# Antibody Fv swaps against glutaredoxin

Target, glutaredoxin: MGIELYALDSCPYCEKVHDALSEAGVDYETQWVDALHSERNEVKRVSGQRGVPVLVDDDRGVTMSESENILRYVDQTLA

Starting Fv, numbered sequentially along each chain: VH: QVQLVQSGAEVKKPGSSVKVSCKASGGNSKLHWAHWVRQAPGQGLEYLGYIGTERGTTNYNEKFKGRVTITADKSTSTAYMELSSLRSEDTAVYYCARPGDYDFPPEIEYWGQGTMVTVSS VL: DVVMTQSPLSLPVTLGQPASISCRSSQSLLLDDGDTYLYWFQQRPGQSPRRLIYKASNRDSGVPDRFSGSGSGTDFTLKISRVEAEDVGVYYCMQSLELPVTFGQGTKLEIK

The two are predicted to dock like this:
Amino acid sequence: MGIELYALDSCPYCEKVHDALSEAGVDYETQWVDALHSERNEVKRVSGQRGVPVLVDDDRGVTMSESENILRYVDQTLA
Amino acid sequence: QVQLVQSGAEVKKPGSSVKVSCKASGGNSKLHWAHWVRQAPGQGLEYLGYIGTERGTTNYNEKFKGRVTITADKSTSTAYMELSSLRSEDTAVYYCARPGDYDFPPEIEYWGQGTMVTVSS
Amino acid sequence: DVVMTQSPLSLPVTLGQPASISCRSSQSLLLDDGDTYLYWFQQRPGQSPRRLIYKASNRDSGVPDRFSGSGSGTDFTLKISRVEAEDVGVYYCMQSLELPVTFGQGTKLEIK
Repeated sequence: MGIELYALDSCPYCEKVHDALSEAGVDYETQWVDALHSERNEVKRVSGQRGVPVLVDDDRGVTMSESENILRYVDQTLA
Repeated sequence: QVQLVQSGAEVKKPGSSVKVSCKASGGNSKLHWAHWVRQAPGQGLEYLGYIGTERGTTNYNEKFKGRVTITADKSTSTAYMELSSLRSEDTAVYYCARPGDYDFPPEIEYWGQGTMVTVSS
Repeated sequence: DVVMTQSPLSLPVTLGQPASISCRSSQSLLLDDGDTYLYWFQQRPGQSPRRLIYKASNRDSGVPDRFSGSGSGTDFTLKISRVEAEDVGVYYCMQSLELPVTFGQGTKLEIK
């Protein structure tokens, strides 16, 4: 399965991560979350919080939140 | 600073439809998400629904489900709300609204100027 | 739907005096992320609504510090420490925890 990104439609932080993954040529799947924070139970389950973006790198056993952290990870590890 | 500019006032007959536009301009001109809210004369605010503009994700207030359709044109930063089978009680000012640049739905921060829709027989 | 109930619906106030507006929700607006999804808007006569307070207690940029929001759970208050003539209008609370987004009935603030 590889890389999953939990993201929200039209979220600027998520768009930065989408752009970085695409530019790096990384294959990934997007898991679209609900507009309502109250309905984001899956992202809470996998990351411990309801915000997006959240990146899951299944092959490396990494889960991380915060777009700045994810951008560094993409650049340093996935690129 | 972003501005939401709506189409002009409309006078409609019962049973017809109205389509109101809302265009984001100035500042960051992306619309992102558009919410639609109405206000009948002398009354409070009533939520109609929203659209996320990148994927077209919609949600409608069930009170209006079947009569309201919300669409967006990402290339022009414009959202549209269409209300069909109009009745006199649909007479209201219709507002579009969007979240701030770092707020996410269902946040509402910026409002359009409103569009008066009058339904008269 | 989450019912939002405001009181009073009409609030005449003497210039320079404090004003207080209550909003009660039919269910808690606190989520397990620590945020409370309650908002306050001001609508001046003939104008579109303007957001004053987000997430119960945070003032928006450009909103005078005489406005403050407080409360948690189901009971919320908007306070104006000293009412000015420009504060005339209708004030609405709004919840965005659950769809549809719902508003209180509005509180009309007038100078007496």

All structures were modelled, so every binding effect is a prediction rather than a measurement.

## Trial 1: light-chain Asp33Gly/Tyr37Ala

In CDR-L1, light-chain Asp33Gly/Tyr37Ala replaced an aspartate that grazed target His37 and a tyrosine that rested against it. In predicted binding, this was a large step backward from the parent (the best design so far). No reliable pose emerged, so the loss of aromatic packing was only a possible cause.

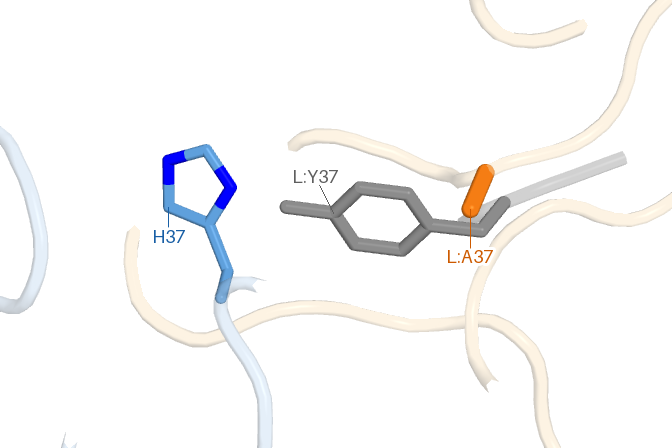
Light-chain Tyr37Ala beside target His37, with the old side chain gray, the new one orange and the target blue. The close-ups each come from a single predicted structure, whose polar contacts are dashed; the text counts only contacts that most of the models share.

## Trial 2: heavy-chain Gly56Tyr, light-chain Asp32Met

Heavy-chain Gly56Tyr enlarged a CDR-H2 residue bordering target Asp9, and light-chain Asp32Met replaced the salt-bridge partner of target Lys44 and Arg50. The predicted outcome was a large loss of affinity. The variant could not be placed with confidence, perhaps because methionine cannot pair with those charges.

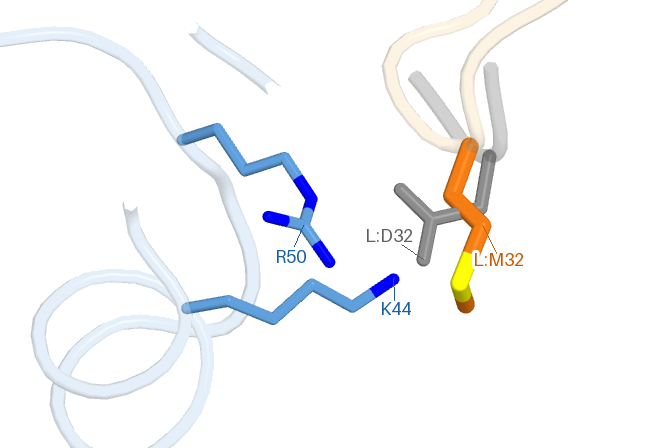
Light-chain Asp32Met, laid onto the parent's pose, with target Lys44 and Arg50.

## Trial 3: heavy-chain Tyr50Phe

Heavy-chain Tyr50Phe removed the hydroxyl from a CDR-H2 ring lying against target Ala35. The variant was predicted to bind about as tightly as the parent, which was retained. Phenylalanine made the same contact, suggesting that the hydroxyl added little.

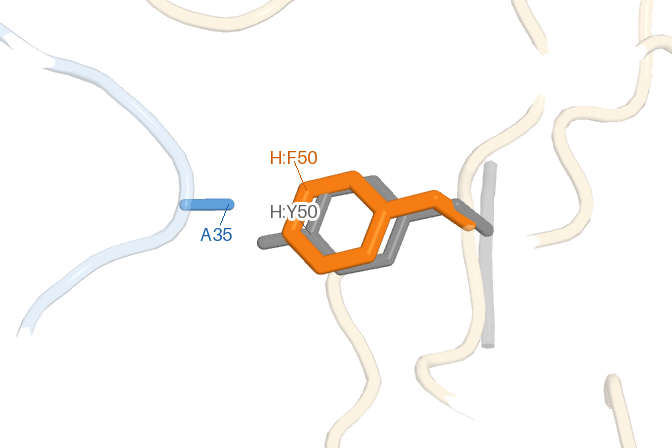
Heavy-chain Tyr50Phe with target Ala35.

## Trial 4: light-chain Asp32Glu/Asp33Asn/Glu98Gln

Light-chain Asp32Glu/Asp33Asn/Glu98Gln lengthened the acid bridging target Lys44 and Arg50, and neutralized two that brushed target His37 and Leu36. Modelled binding took a step backward. Glutamate kept the Arg50 bridge but merely lay against Lys44, while light-chain Tyr37 gained a hydrogen bond to target His37. Aspartate's shorter reach may have suited the two bases better.

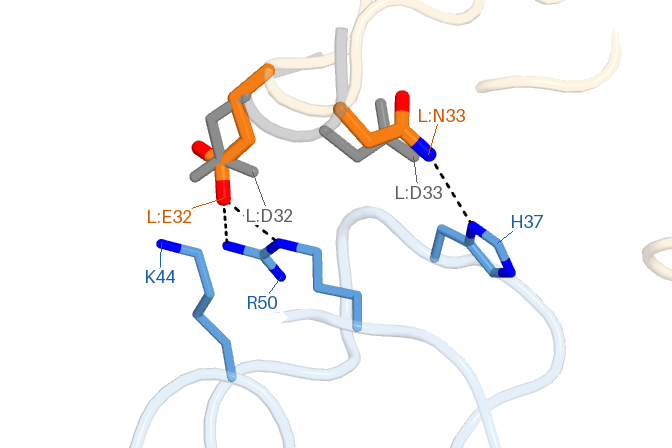
Light-chain Asp32Glu/Asp33Asn with target His37, Lys44 and Arg50.

## Trial 5: heavy-chain Gly52His/Arg55Phe

Heavy-chain Gly52His/Arg55Phe altered CDR-H2, where the glycine skirted target Asp9 and Ser10, and the arginine touched target Asp9 and Trp32, its backbone hydrogen-bonding to Asp9. The variant was predicted to bind far less tightly than the parent. It had no dependable pose; histidine may have crowded the target loop.

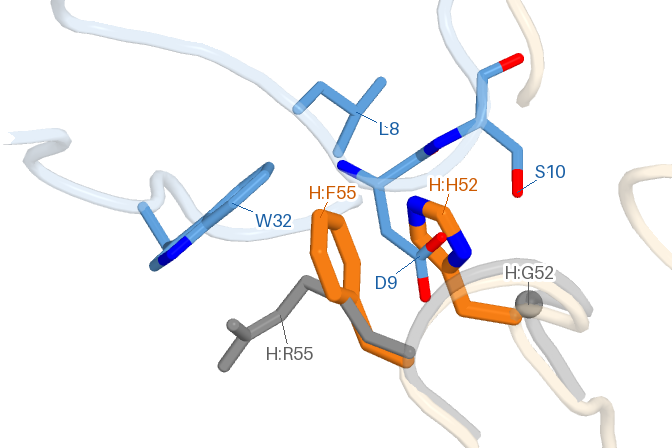
Heavy-chain Gly52His/Arg55Phe, laid onto the parent's pose, with target Leu8, Asp9, Ser10 and Trp32.

## Trial 6: heavy-chain Trp33Leu/Glu54His

Heavy-chain Trp33Leu/Glu54His replaced a CDR-H1 ring covering target Leu8, Asp9 and Ala35, and an acid near target Glu15 whose backbone bonded to Asp9 and Ser10. The prediction was a loss of affinity. Leucine reached only Ala35, histidine met target Asp9 and Trp32, and heavy-chain Thr53 and Thr57 lost hydrogen bonds. These losses probably outweighed any relief of charge repulsion.

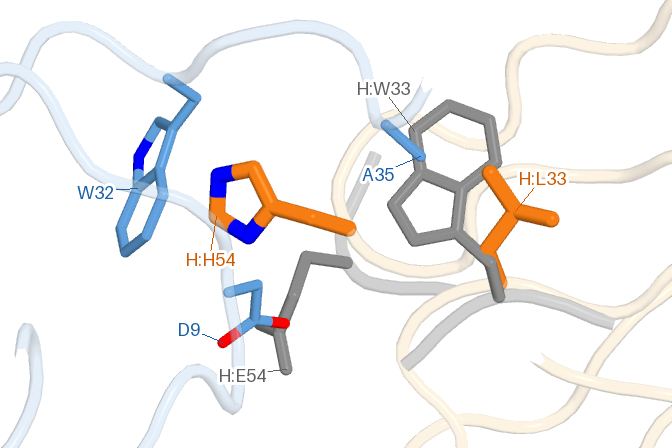
Heavy-chain Trp33Leu/Glu54His with target Asp9, Trp32 and Ala35, the parent laid onto the new pose.

## Trial 7: heavy-chain His32Ser/Phe104Trp, light-chain Asp32Gln

Heavy-chain His32Ser/Phe104Trp changed a histidine contacting target Ser10 and Pro12, and a CDR-H3 ring against target Leu8, Cys11, Pro12 and Tyr13. Light-chain Asp32Gln neutralized the partner of target Lys44 and Arg50. In computed binding, this was a large step backward. Without a trustworthy pose, contacts could not show which swap mattered.

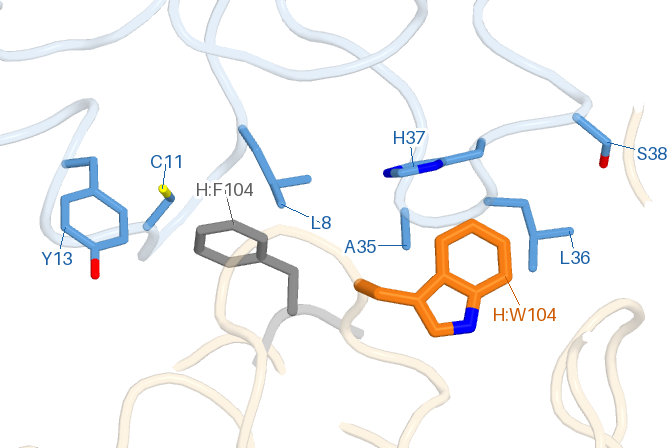
Heavy-chain Phe104Trp with target residues including Leu8, Cys11, Tyr13 and His37.

## Trial 8: heavy-chain Trp33Ala/Gly52His/Tyr102Phe

Heavy-chain Trp33Ala/Gly52His/Tyr102Phe removed the ring over target Leu8, Asp9 and Ala35, enlarged the glycine beside Asp9, and trimmed a tyrosine touching target Tyr13. A large loss of affinity was predicted. No convincing pose was found, plausibly because of lost packing and added crowding.

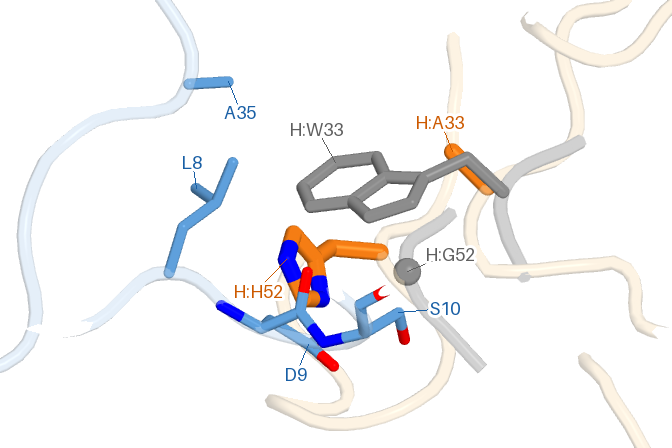
Heavy-chain Trp33Ala/Gly52His, laid onto the parent's pose, with target Leu8, Asp9, Ser10 and Ala35.

## Trial 9: heavy-chain Tyr50Glu/Gly52Lys/Asp101Leu

Heavy-chain Tyr50Glu/Gly52Lys/Asp101Leu replaced the ring on target Ala35, the glycine near target Asp9, and an acid grazing target Pro12. The variant was expected to bind far more weakly than the parent. Its placement was uncertain, leaving the cause open, though position 52 had again gained bulk.

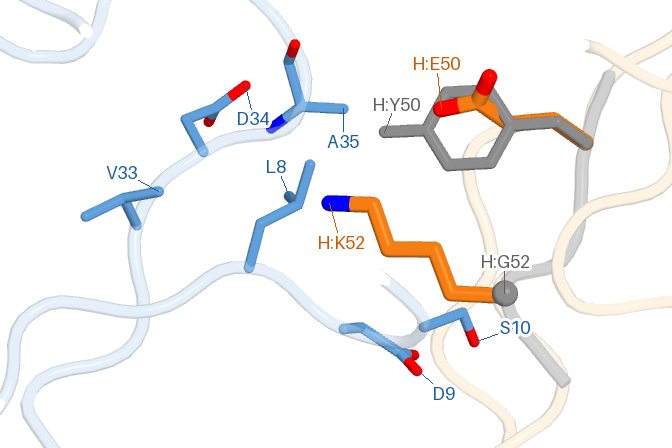
Heavy-chain Tyr50Glu/Gly52Lys, laid onto the parent's pose, with target residues including Asp9, Ser10, Asp34 and Ala35.

## Trial 10: heavy-chain Gly52Ala, light-chain Leu31Glu/Leu97Tyr

Heavy-chain Gly52Ala added a methyl near target Asp9. Light-chain Leu31Glu/Leu97Tyr replaced one leucine touching target His37, Ser38 and Arg50 and another whose backbone bonded to Ser38. Predicted binding fell behind the parent's.

The pose shifted: alanine met Asp9, and both new light-chain residues settled against His37. Heavy-chain Lys30 lost its salt bridge to target Glu15, and heavy-chain His32 its bond to target Ser10. New CDR-H3 contacts apparently did not compensate.

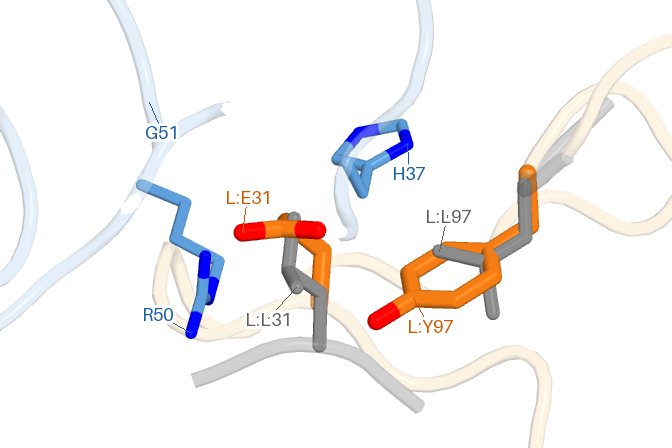
Light-chain Leu31Glu/Leu97Tyr with target His37, Arg50 and Gly51, the parent laid onto the new pose.

## Trial 11: heavy-chain Phe104Arg

Heavy-chain Phe104Arg exchanged the ring against target Leu8, Cys11, Pro12 and Tyr13 for a flexible, charged side chain. The predicted outcome was a gain of affinity, and this became the parent.

Arginine lay against target His37 instead. Heavy-chain Asp103 gained a backbone hydrogen bond to that histidine and heavy-chain Tyr102 reached target Pro12, although heavy-chain Tyr50 and Glu54 lost contacts. The benefit may have come from CDR-H3 settling differently.

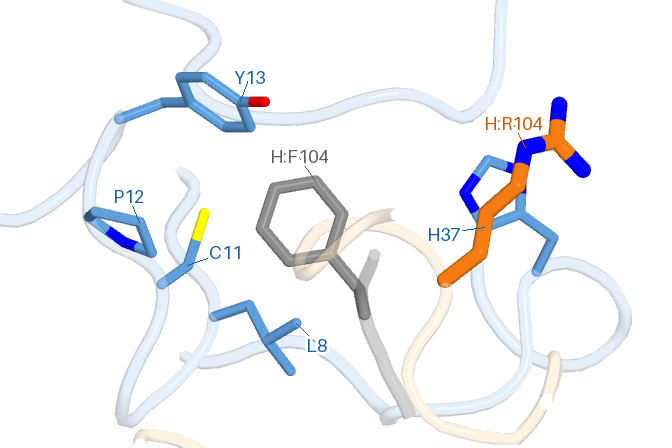
Heavy-chain Phe104Arg with target Leu8, Cys11, Pro12, Tyr13 and His37.

## Trial 12: light-chain Leu31Met/Asp32Tyr

Light-chain Leu31Met/Asp32Tyr changed the leucine against target His37, Ser38 and Arg50, and the acid pairing with target Lys44 and Arg50. The variant was predicted to bind less tightly than the parent. Methionine kept only Ser38, and tyrosine scarcely reached Arg50. Light-chain Asp33 took up a bridge to Arg50, seemingly too little to cover the losses.

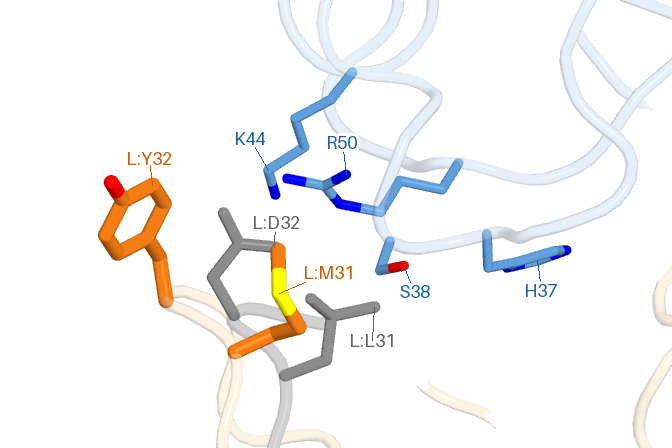
Light-chain Leu31Met/Asp32Tyr with target His37, Ser38, Lys44 and Arg50.

## Trial 13: heavy-chain Trp33Tyr/Pro106Val

Heavy-chain Trp33Tyr/Pro106Val replaced the tryptophan, which now covered target Leu8, Asp9, Ser10 and Ala35 and bonded to the target backbone, and a CDR-H3 proline against target Ala35 and Leu36. In modelled binding this was an improvement, and both swaps were carried forward.

Tyrosine still covered Leu8 through Ser10, and valine kept proline's contacts. Heavy-chain His32 and Glu54 gained hydrogen bonds, while those of the tryptophan and heavy-chain Thr57 disappeared. A smaller ring may have let its neighbours fit better, but neither swap was tested alone.

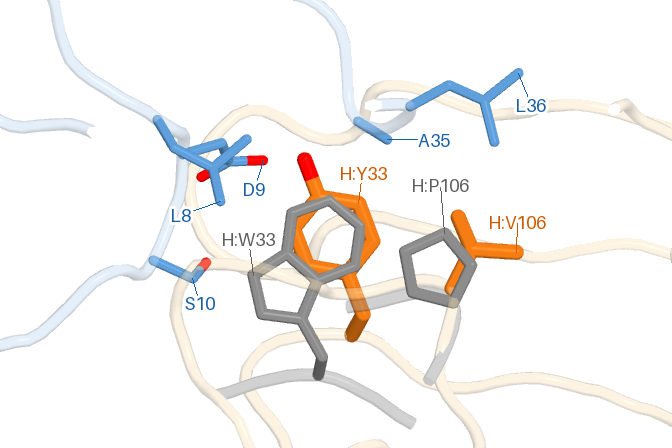
Heavy-chain Trp33Tyr/Pro106Val with target Leu8, Asp9, Ser10, Ala35 and Leu36.

## Trial 14: heavy-chain Tyr33Pro

Heavy-chain Tyr33Pro removed the aromatic ring lying along target Leu8, Asp9 and Ser10. The computed result was a large loss of affinity, with no reliable pose. Proline probably sacrificed the broad packing surface and may also have distorted CDR-H1.

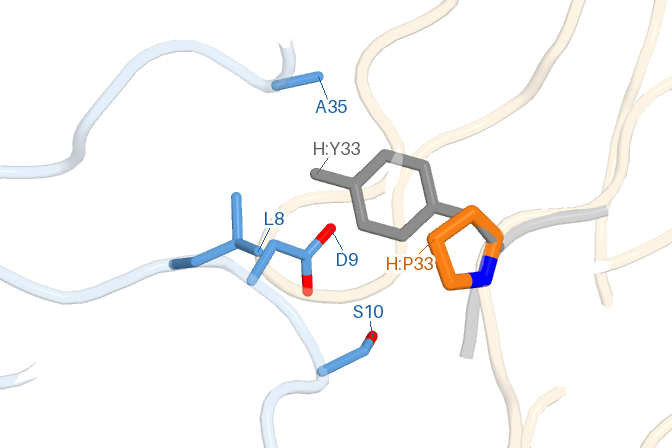
Heavy-chain Tyr33Pro, laid onto the parent's pose, with target Leu8, Asp9, Ser10 and Ala35.

## Trial 15: heavy-chain His32Arg/Val106Thr, light-chain Leu99Arg

Heavy-chain His32Arg/Val106Thr changed the histidine on target Ser10 and Pro12 and the valine on target Ala35 and Leu36. Light-chain Leu99Arg replaced a CDR-L3 leucine also touching Leu36. The variant was predicted to bind more tightly than the parent and succeeded it.

Both arginines kept the old contacts and added salt bridges, heavy-chain Arg32 to target Glu15 and light-chain Arg99 to target Asp34. Threonine held only Leu36, and heavy-chain Tyr33 and Thr57 gained hydrogen bonds to target Asp9. Charge pairing likely helped, although the swaps' contributions could not be separated.

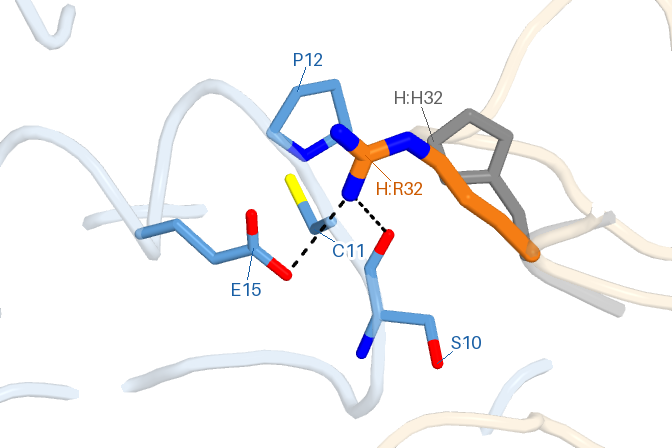
Heavy-chain His32Arg with target Ser10, Cys11, Pro12 and Glu15.

## Trial 16: heavy-chain Gly52Asn/Arg55Tyr

Heavy-chain Gly52Asn/Arg55Tyr replaced the glycine bordering target Asp9 and Ser10 and the arginine against target Asp9 and Trp32. For predicted binding, this was a step backward. Asparagine added no firm contact, and tyrosine lost Trp32 and the backbone bond to Asp9. Heavy-chain Arg32 and Tyr33 also lost contacts, suggesting a looser hold on that target loop.

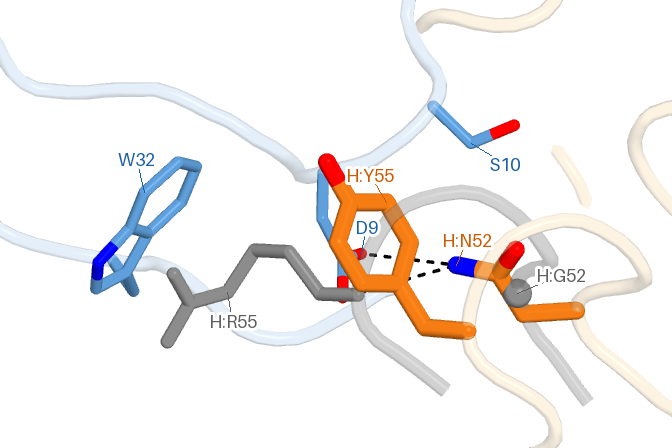
Heavy-chain Gly52Asn/Arg55Tyr with target Asp9, Ser10 and Trp32.

## Trial 17: heavy-chain Glu54Ser/Thr57Lys

Heavy-chain Glu54Ser/Thr57Lys replaced the acid near target Glu15 and a CDR-H2 threonine, both hydrogen-bonded to target Asp9. A loss of affinity was predicted. Serine bonded to target Ser10, but lysine found no stable partner. Losing the Asp9 hydrogen bonds may have outweighed a new salt bridge to it from heavy-chain Arg55.

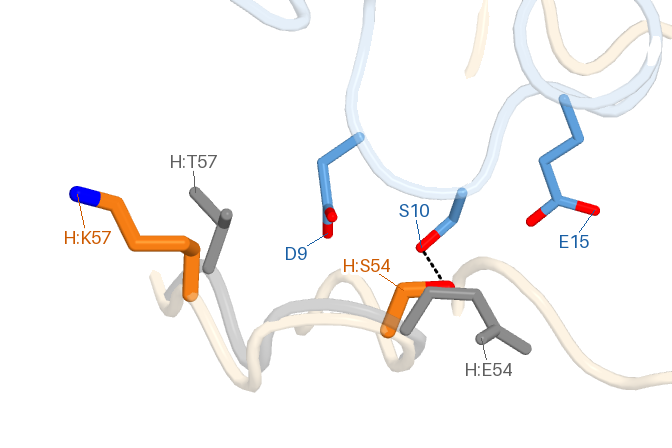
Heavy-chain Glu54Ser/Thr57Lys with target Asp9, Ser10 and Glu15.

## Heavy-chain His32Arg/Trp33Tyr/Phe104Arg/Pro106Thr, light-chain Leu99Arg

The best design came from trial 15. Its interface was modelled with confidence, and its predicted binding was far better than the starting Fv's.

Final sequence: VH: QVQLVQSGAEVKKPGSSVKVSCKASGGNSKLRYAHWVRQAPGQGLEYLGYIGTERGTTNYNEKFKGRVTITADKSTSTAYMELSSLRSEDTAVYYCARPGDYDRPTEIEYWGQGTMVTVSS VL: DVVMTQSPLSLPVTLGQPASISCRSSQSLLLDDGDTYLYWFQQRPGQSPRRLIYKASNRDSGVPDRFSGSGSGTDFTLKISRVEAEDVGVYYCMQSLERPVTFGQGTKLEIK

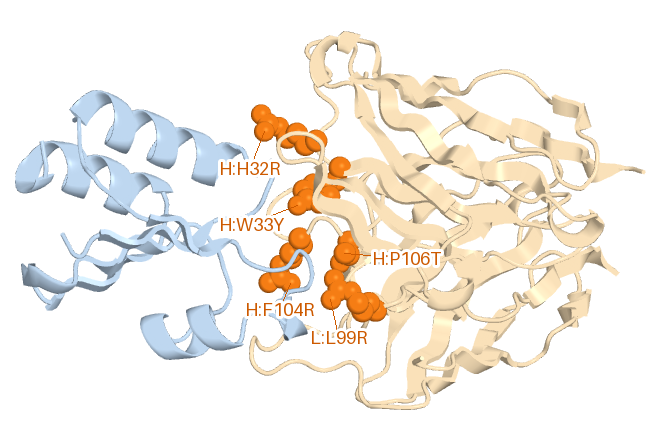
The final complex, with the target pale blue, the binder pale orange and side chains changed from the start as orange spheres.

## What the predictions favored

Along target Leu8 to Pro12, the predictions favored an aromatic ring at heavy-chain 33 and an intact CDR-H2 hydrogen-bond network, with heavy-chain Gly52, Glu54, Arg55 and Thr57 retained. Near target His37, they favored arginine over phenylalanine at heavy-chain 104, the only gain traced to a single swap. Beside it, heavy-chain Asp103 bonded to target His37, Arg40 and Val52, while light-chain Leu31 supplied nonpolar packing.

The best design also matched the target's charges: heavy-chain Arg32 faced target Glu15, light-chain Arg99 faced target Asp34, and light-chain Asp32 bridged target Lys44 and Arg50. Heavy-chain 50 tolerated phenylalanine, and proline, valine or threonine at heavy-chain 106 all reached target Leu36.

The predictions argued against nonaromatic residues at heavy-chain 33, enlarging heavy-chain Gly52, and replacing heavy-chain Arg55 or light-chain Leu31 or Asp32. Except for proline at heavy-chain 33, those cautions rested on combined swaps.